# Fitting an antibody Fv to a DUF5675 family protein

The antibody covers a surface of its target, a DUF5675 family protein, where helix lies beside strand. The strand side presents a cysteine, a tyrosine and a tryptophan, while the helical side sets two methionines among acidic side chains and an arginine. All structures and binding outcomes here are predictions, with no experimental measurement behind them.

Target sequence: MKLLMKREYGTHVTRGEISLYGKLLCKTLEPSVSSESIPCPEGLYRLECEYDENSGWHLYFEADDRRIKIRYNSVSAAKDCIVPVTCFKESMPLFTRLACRKLTDRLMDCMEEGEEVWLEIYSKSKPSTQIRWKLNPQNTLQAQEG

Starting design: VH: QVQLQESGPGLVKPSETLSLTCTVSGFTLKFLAIHWVRQAPGKGLEWLGVIHNSGSTKYNTPFTSRLTISVDTSKNQFSLKLSSVTAADTAVYYCARQRLNYLLHWGQGTLVTVSS VL: EIVLTQSPDFQSVTPKEKVTITCRASQSVDSILHWYQQKPDQSPKLLIKHASTLLSGIPSRFSGSGSGTDFTLTINSLEAEDAATYYCQQGYTSSYTFGQGTKLEIK

Predicted structure:
Amino acid sequence: MKLLMKREYGTHVTRGEISLYGKLLCKTLEPSVSSESIPCPEGLYRLECEYDENSGWHLYFEADDRRIKIRYNSVSAAKDCIVPVTCFKESMPLFTRLACRKLTDRLMDCMEEGEEVWLEIYSKSKPSTQIRWKLNPQNTLQAQEG
Amino acid sequence: QVQLQESGPGLVKPSETLSLTCTVSGFTLKFLAIHWVRQAPGKGLEWLGVIHNSGSTKYNTPFTSRLTISVDTSKNQFSLKLSSVTAADTAVYYCARQRLNYLLHWGQGTLVTVSS
Amino acid sequence: EIVLTQSPDFQSVTPKEKVTITCRASQSVDSILHWYQQKPDQSPKLLIKHASTLLSGIPSRFSGSGSGTDFTLTINSLEAEDAATYYCQQGYTSSYTFGQGTKLEIK
């Protein structure tokens, strides 16, 4: 199974949409490319699930030396986090807890059946600001491993 | 399909330790969180505790001194031990598998009677 | 601890009628409130997750609503097979709690 996450890089925040087989599942928030904690590189990532006492069950993936969590966050785009969002009203993200629960619940169904779940992150428009992604010394930023 | 099955002795003497096993199939332990829930005859459901795939546990407050929940990953088995039992511990005992924040898959339950 | 109080404890109902069961939480559980059906000598079966989401294979006559502290399970046209005990459960905290149960019988 492969989810597609289309990013749109903004000056203050990175927005996105996660879809499966052409159907929108949720929108997303990430830090802007101008922040100290920039979004992870575009590419293909294998999703996993873990339990944490503070956030409960949540999705994550490894991006080189970074663990990126897909989970609820109450405020702005957090470091190393993709925040699911149901919709925006006047730039305010709405129903983020609900979006996170729905996404996690759906993908755990697939993972429980033994299916690998992949997330492909891409964009159609590059930001005007150069993205400061670093290459792993052993590997490239793009889908070297998948 | 995820399947859970409880097993244990059925009869336990007062003051002894009740020991139950939940065997899980059709699922990897990486994503398991197993709860124990009991139901006294004619009564409602009582949550006892949980163990997560990390090994972390949480127990219902009245049981913290008597209850131990553990896992044997080599056998896909979860265990419940309840010490110093009395007649009040007579119940059907269920294991149930957590999905997100609800209990999706339940075992058939096993009756444990505490009697001399 | 979050206490869940169901109402009524017991109800005798005529087939085809609408049945409403309520669950009130002692503090907000957001929408993390779930409904289970338990028939005699059977394990509980999850009907509704997150207040209003019907599980696959559950008849559409079942519905749920609510958020915060007040929740409702509705059976729009009761069938004889719906005679059971119904429980609400909160998963808002890591320590789960159940309501005391609501027993439905057919007249």
């Amino acid at each position: 199974m492969k989810l597609l996450m289309k990013r749109e890089y903004g000056t203050h925040v990175t927005r996105g949409e996660i879809s499966l087989y052409g159907k929108l599942l949720c929108k997303t928030l990430e830090p802007s490319v101008s922040s100290e904690s920039i979004p992870c590189p575009e590419g293909l990532y294998r999703l996993e699930c873990e339990y944490d006492e503070n956030s409960g069950w949540h999705l994550y993936f490894e991006a080189d030396d970074r663990r990126i969590k897909i989970r609820y966050n109450s405020v702005s785009a957090a470091k190393d986090c993709i925040v699911p969002v149901t919709c925006f009203k006047e730039s305010m993200p709405l129903f983020t807890r609900l979006a996170c629960r729905k996404l996690t619940d759906r993908l755990m169904d697939c993972m429980e059946e033994g299916e690998e779940v992949w997330l492909e992150i891409y964009s159609k428009s590059k930001p005007s600001t150069q993205i400061r992604w670093k290459l792993n010394p052993q590997n490239t930023l793009q889908a070297q491993e998948g | 399909q995820v399947q859970l099955q409880e097993s244990g002795p059925g009869l336990v003497k007062p003051s002894e330790t009740l020991s139950l096993t939940c065997t899980v199939s059709g699922f990897t332990l990486k994503f398991l969180a197993i709860h124990w829930v009991r139901q006294a005859p004619g009564k409602g459901l009582e949550w006892l505790g949980v163990i997560h795939n990390s090994g972390s546990t949480k127990y219902n407050t009245p049981f913290t001194s008597r209850l131990t929940i553990s896992v044997d990953t080599s056998k896909n088995q979860f265990s419940l031990k309840l010490s110093s039992v009395t007649a009040a511990d007579t119940a059907v005992y269920y294991c149930a598998r957590q999905r997100l924040n609800y209990l999706l898959h339940w075992g058939q339950g096993t009756l444990v009677t505490v009697s001399s | 601890e979050i206490v869940l109080t169901q109402s009524p404890d017991f109800q005798s109902v005529t087939p085809k009628e609408k049945v409403t069961i309520t669950c009130r939480a002692s503090q907000s559980v957001d929408s993390i409130l779930h409904w289970y059906q338990q028939k005699p000598d059977q394990s509980p079966k999850l009907l509704i997750k997150h207040a209003s989401t019907l599980l696959s294979g559950i008849p559409s006559r079942f519905s749920g609503s609510g958020s915060g502290t007040d929740f409702t399970l509705t059976i729009n046209s009761l069938e004889a097979e719906d005679a059971a005990t119904y429980y609400c459960q909160q998963g808002y905290t890591s320590s789960y709690t159940f309501g005391q149960g609501t027993k439905l019988e057919i007249k």

Numbering is sequential along each chain. Binder residues carry the prefix VH or VL, and all others belong to the target.

At the start, VH F31 rests against C49 and M111, VH A33 against W57, and VH H52 against Y51. In CDR-H3, VH R97 forms a salt bridge with E112, and VH R99 with both D109 and E112. The VL contacts gather around R101 and D105.

## Round 1: VH H52F

VH H52F, in CDR-H2, makes predicted binding weaker than in the starting design. The histidine lies against Y51, but the variant cannot be placed reliably on the target. Phenylalanine keeps a flat ring while giving up the polar nitrogens, which suggests that aromatic character alone is not enough.

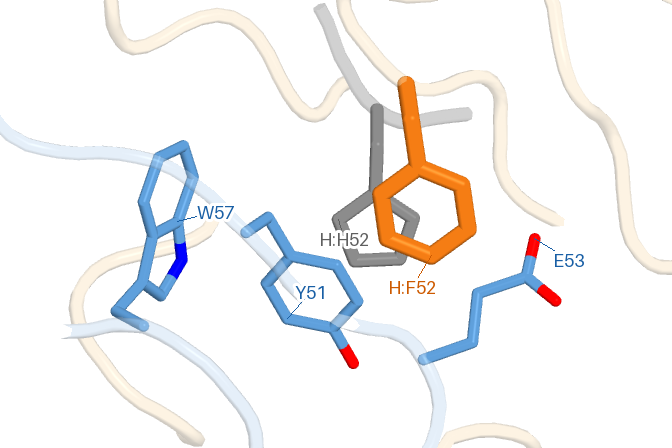
VH H52F near Y51, E53 and W57, with the old side chain gray, the new one orange and target residues blue. Dashes in these pictures mark polar contacts in a single prediction; the text goes by what most predictions agree on, which may be fewer bonds.

## Round 2: VH K30P

With VH K30P, predicted binding is again weaker. This CDR-H1 lysine forms a salt bridge with E48, and the proline variant yields no dependable model of the complex. Proline both removes the charge and restricts the backbone, so either effect could be responsible.

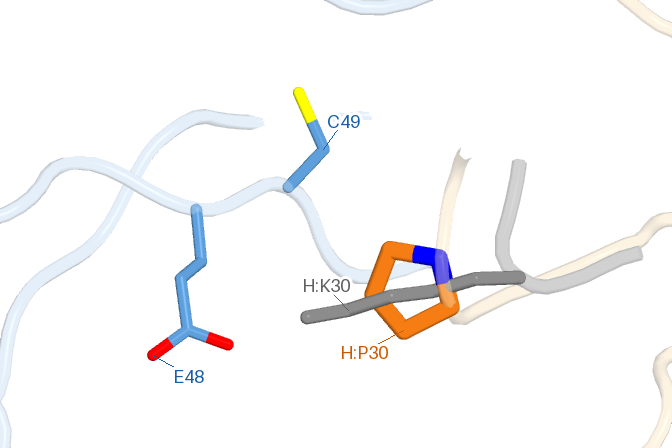
VH K30P, shown with E48 and C49.

## Round 3: VH F27T, VH Y102L and VL I32P

Together, VH F27T, VH Y102L and VL I32P weaken predicted binding. Beforehand, VH F27 grazes E112, VH Y102 lies against D105 and hydrogen-bonds to it, and VL I32 meets R101. Leucine cannot supply that hydrogen bond, and proline may distort CDR-L1. However, the variant's position is uncertain, and no single change can be blamed.

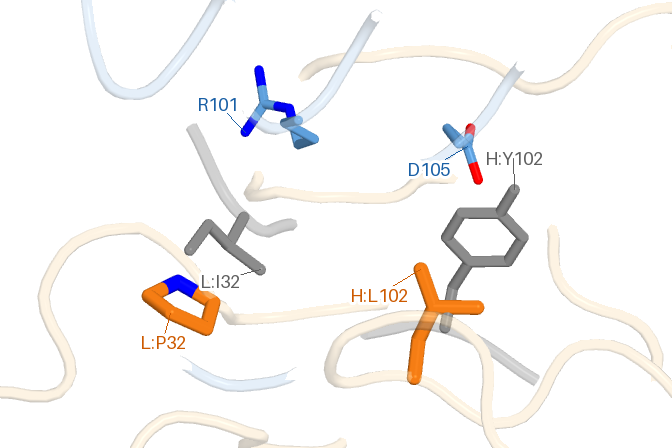
VL I32P and VH Y102L beside R101 and D105.

## Round 4: VH H52L

Predicted binding is weaker with VH H52L. Leucine puts a branched hydrocarbon in place of the ring that meets Y51, and no trustworthy arrangement of the complex emerges. Hydrophobicity seems a poor substitute for what histidine offers.

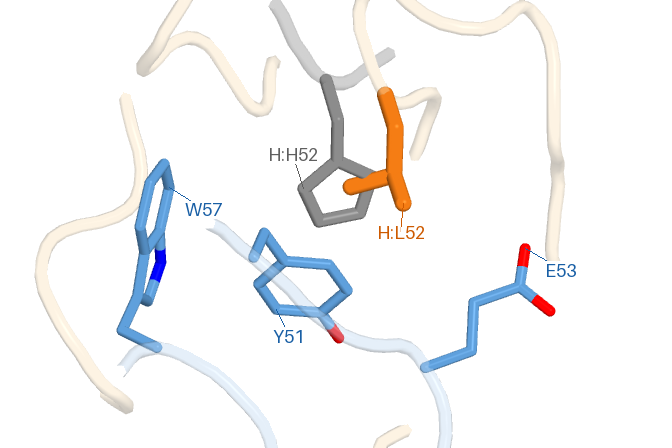
VH H52L among Y51, E53 and W57.

## Round 5: VH H52I

VH H52I also gives weaker predicted binding, so the starting design remains the best design so far. The model is too uncertain to show what becomes of the Y51 contact. With three nonpolar replacements falling short, histidine's polarity or compact ring probably matters here.

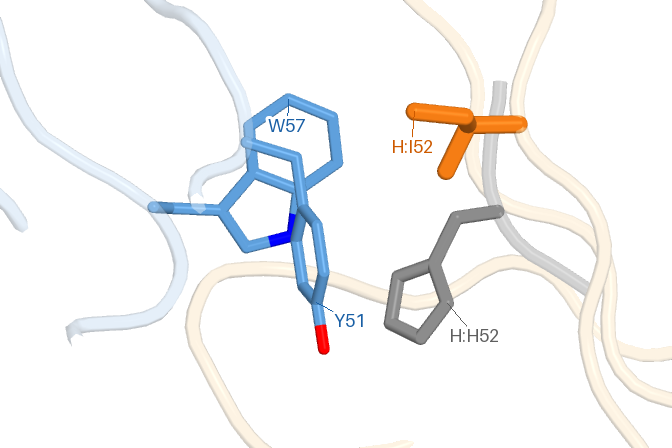
VH H52I next to Y51 and W57.

## Round 6: VH N53D

VH N53D makes predicted binding much stronger and is carried forward. The CDR-H2 asparagine only brushes Y51 and W57, and the aspartate has no lasting target contact. Elsewhere, VH F31 gains contact with M108 and VH R99 hydrogen-bonds to the M108 backbone, while the salt bridge from VH K30 to E48 disappears.

The aspartate's own contacts do not explain the gain. It may act indirectly, by altering how the loops settle against the target.

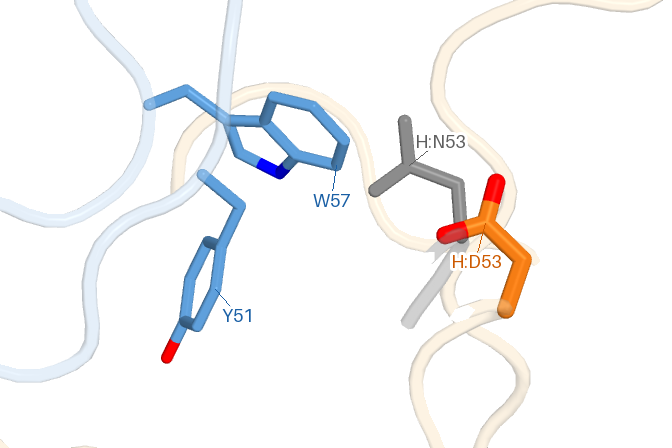
VH N53D, shown with Y51 and W57.

## Round 7: VH L32I, VL S31D and VL I32L

Combining VH L32I, VL S31D and VL I32L leaves predicted binding weaker than in the best design so far. Either side chain at VH position 32 skims W57, and either at VL position 32 rests on R101. VL S31D turns a glancing contact with R101 into a salt bridge, but VL D30 and VH L100 lose their contacts with that arginine.

Although VH F31 now reaches E112 and VH R99 pairs with D105, the exchange is unfavorable overall, and the three changes cannot be judged separately.

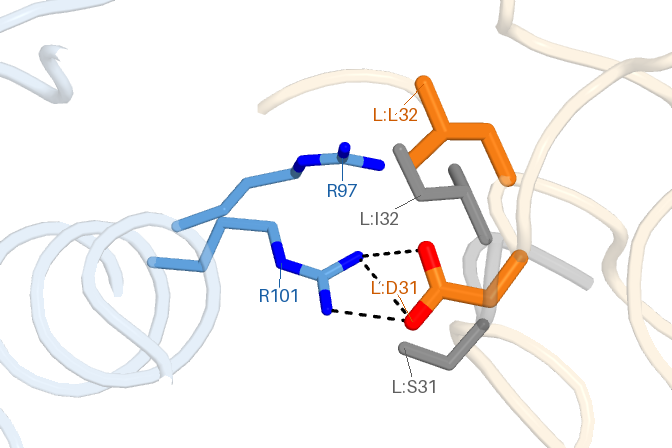
VL S31D and VL I32L near the target's R97 and R101.

## Round 8: VH L29F, VH F31S and VL S31D

With VH L29F, VH F31S and VL S31D, predicted binding is much stronger, and all three join VH N53D in the best design so far.

The roles within CDR-H1 shift. Previously, VH L29 has no persistent contact, while VH F31 covers C49, W57, M108 and M111. Now VH F29 lies against C49, M108, M111 and E112, where the sulfur-containing side chains suit an aromatic ring. The small VH S31 fits against E50, Y51 and W57 and hydrogen-bonds to the Y51 backbone. VH T28 also gains contact with M111.

VH R99 moves its backbone hydrogen bond from M108 to D105 and adds a salt bridge there. As in round 7, VL D31 pairs with R101 while VL D30 and VH L100 let go of it. The CDR-H1 rearrangement is a plausible source of the gain, though none of these changes is tested alone.

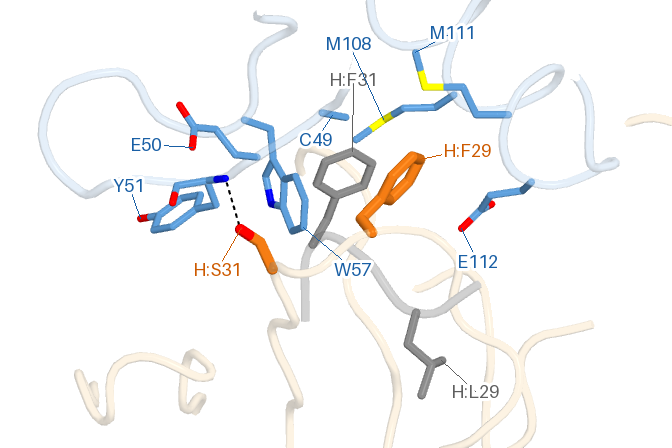
VH F31S and VH L29F with C49, Y51, W57, M108 and M111, the old binder overlaid on the new pose.

## Round 9: VH L32P

Much weaker predicted binding follows VH L32P. Both side chains make only marginal contact with W57. VH T28 loses E112 and VH S31 loses E50, while VH H52 gains a hydrogen bond to Y51. These modest shifts hardly account for so large an effect. Proline, with its constrained backbone and missing amide hydrogen, may strain CDR-H1.

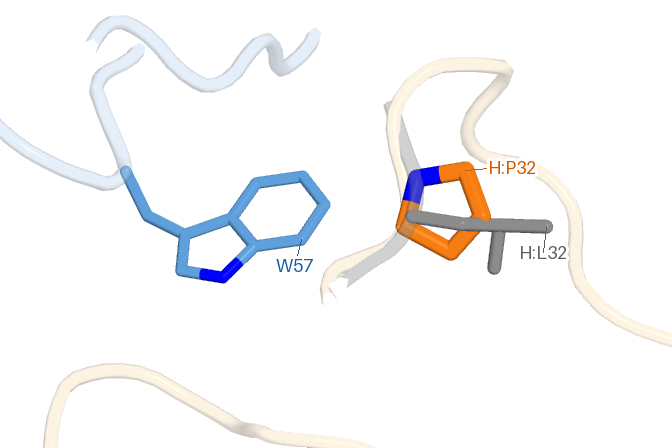
VH L32P beside W57.

## Round 10: VH F29V

VH F29V weakens predicted binding. Valine keeps the contact with C49 but no longer reaches M108, M111 or E112. VH T28 trades its packing against M111 and E112 for a hydrogen bond to the M111 backbone, and VH R99 loses its bond to the D105 backbone. A large side chain appears necessary to span strand and helix.

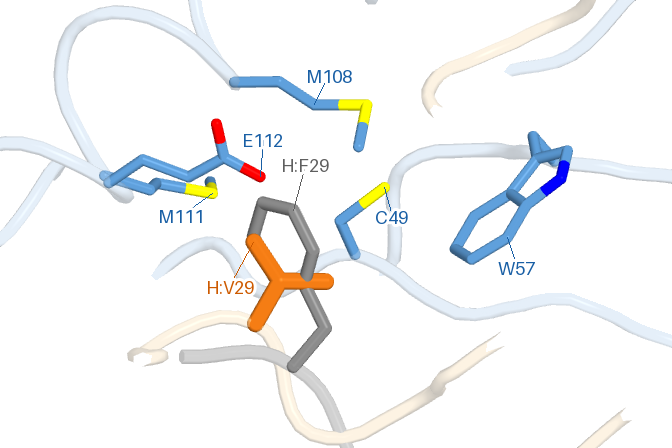
VH F29V among C49, W57, M108, M111 and E112.

## Round 11: VL I32E

Predicted binding is essentially unchanged by VL I32E, which is not kept. The isoleucine by now only grazes R101, whereas glutamate forms a salt bridge with it. VL K49 gains packing against D105, and VH T28 loses M111. Since VL D31 already pairs with R101, a second acid may do little more than repay the cost of shedding its water.

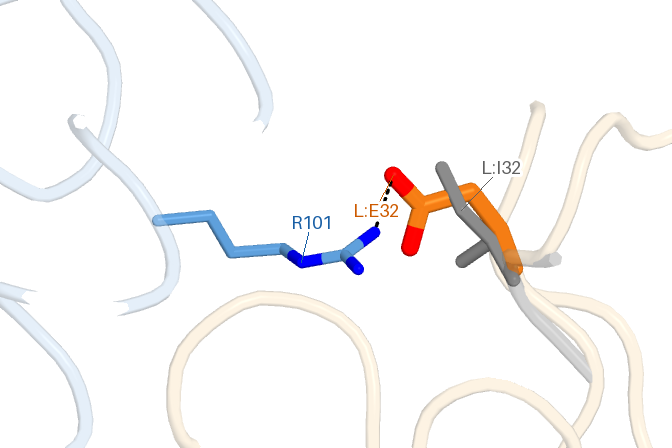
VL I32E next to R101.

## Round 12: VH S31V

VH S31V makes predicted binding much weaker. Valine retains none of serine's contacts with E50, Y51 and W57, including the backbone hydrogen bond. VH T28, VH R99 and VH L100 also lose contacts on the helix, although VL K49 gains some with D105 and D109. A branched, nonpolar side chain probably cannot sit as close to the strand.

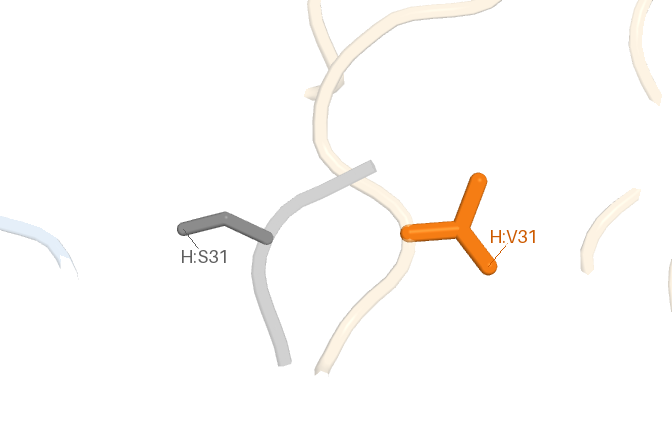
VH S31V, with the old binder overlaid on the new pose and no target residue near enough to draw.

## Round 13: VH S56R

After VH S56R, predicted binding is about the same, so serine stays. Its hydrogen bond from CDR-H2 to E53 gives way to a salt bridge and packing with the same residue. E53 sits in a loop, where water and the cost of ordering a long arginine may offset the attraction.

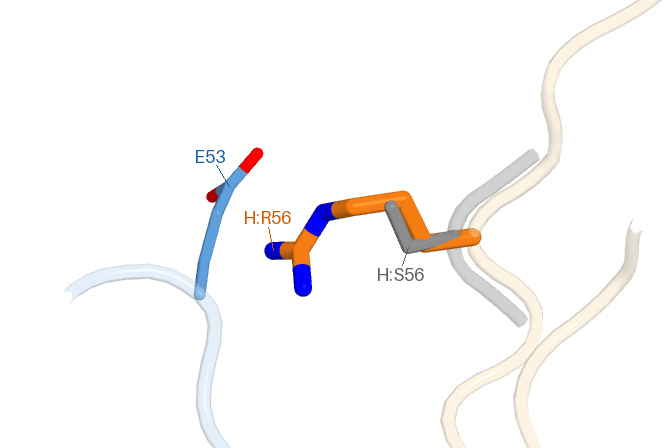
VH S56R beside E53.

## Round 14: VH S31T

Predicted binding is much weaker with VH S31T. Threonine still meets Y51 and W57 but loses E50 and the hydrogen bond to the Y51 backbone. VH T28 also parts from E112, and VH R99 from the D105 backbone. Threonine retains a hydroxyl yet shares valine's branching at the beta carbon, so crowding is the likeliest explanation for both results.

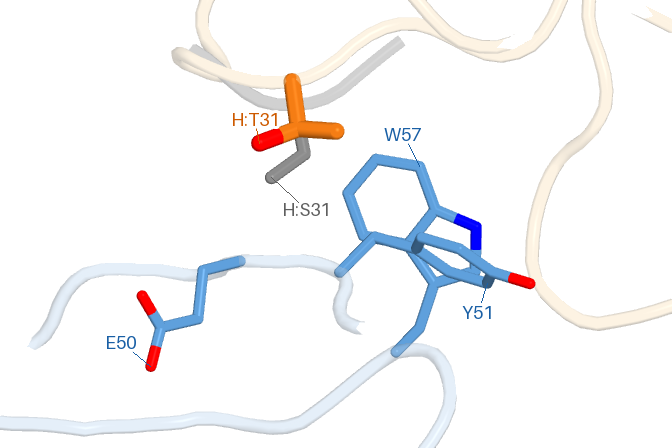
VH S31T near E50, Y51 and W57.

## Round 15: VH A33L

VH A33L gives stronger predicted binding and enters the best design so far. At this stage the CDR-H1 alanine scarcely reaches W57, whereas leucine lies against both Y51 and W57. Covering these aromatic side chains with a larger nonpolar group apparently outweighs the lost packing between VH Y102 and D105.

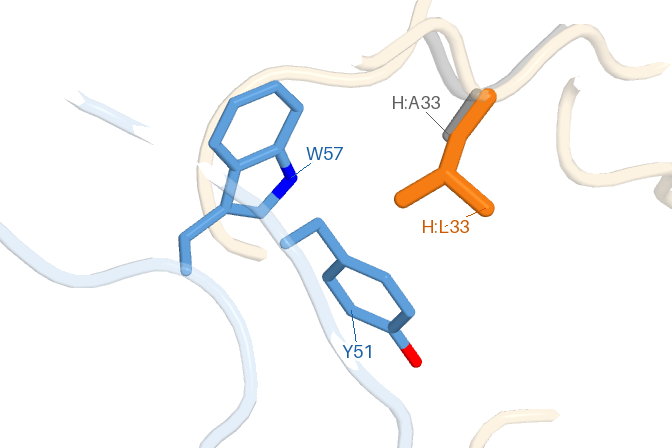
VH A33L, shown with Y51 and W57.

## Round 16: VL K49H

The framework change VL K49H weakens predicted binding, so lysine is retained. Its salt bridge with D105 becomes a hydrogen bond, and VH L100 loses contact with W57. Histidine is shorter and mostly uncharged at neutral pH, which probably makes it a poorer partner for aspartate.

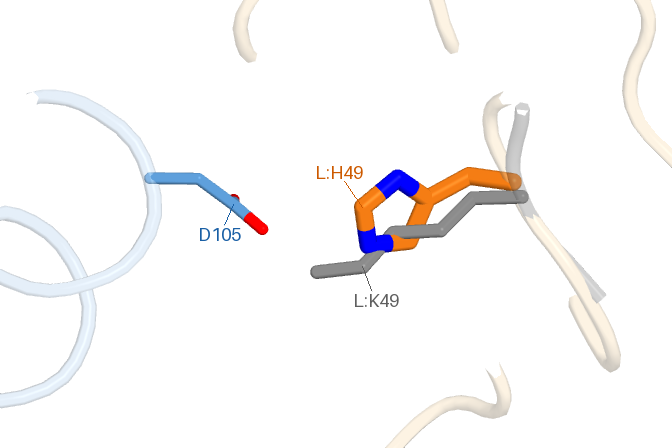
VL K49H next to D105.

## The resulting design

The best design overall is that of round 15, carrying VH L29F, VH F31S, VH A33L, VH N53D and VL S31D. Its predicted binding is much stronger than that of the starting design, and its interface is modelled with confidence.

Final design: VH: QVQLQESGPGLVKPSETLSLTCTVSGFTFKSLLIHWVRQAPGKGLEWLGVIHDSGSTKYNTPFTSRLTISVDTSKNQFSLKLSSVTAADTAVYYCARQRLNYLLHWGQGTLVTVSS VL: EIVLTQSPDFQSVTPKEKVTITCRASQSVDDILHWYQQKPDQSPKLLIKHASTLLSGIPSRFSGSGSGTDFTLTINSLEAEDAATYYCQQGYTSSYTFGQGTKLEIK

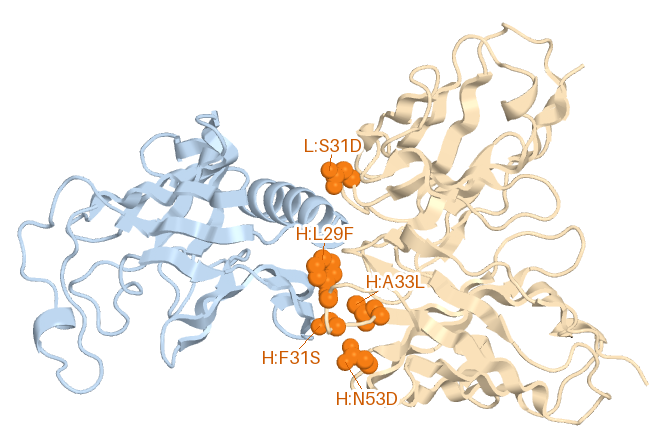
The whole final complex, with the target pale blue, the binder pale orange and side chains that differ from the start as orange spheres.

## What this target wants from a binder

The predictions favor a CDR-H1 with closely matched side-chain sizes. Aromatic VH F29 spans C49, W57 and the helical methionines, small VH S31 approaches the Y51 backbone, and nonpolar VH L33 covers Y51 and W57. In CDR-H2, they favor VH H52 against Y51, along with VH D53 despite its lack of steady contact.

Along the helix, the favored design matches charges. VH R97, VH R99 and VL K49 face the acidic run of D105, D109 and E112, supported by packing from VH L100 and a hydrogen bond from VH Y102, while VL D31 pairs with R101. Further salt bridges from VL position 32 or VH position 56 bring no predicted benefit.

The predictions argue against proline at VH positions 30 and 32, a small side chain at VH position 29, nonpolar replacements for VH H52, loss of the charge on VL K49, and beta-branched residues in place of VH S31.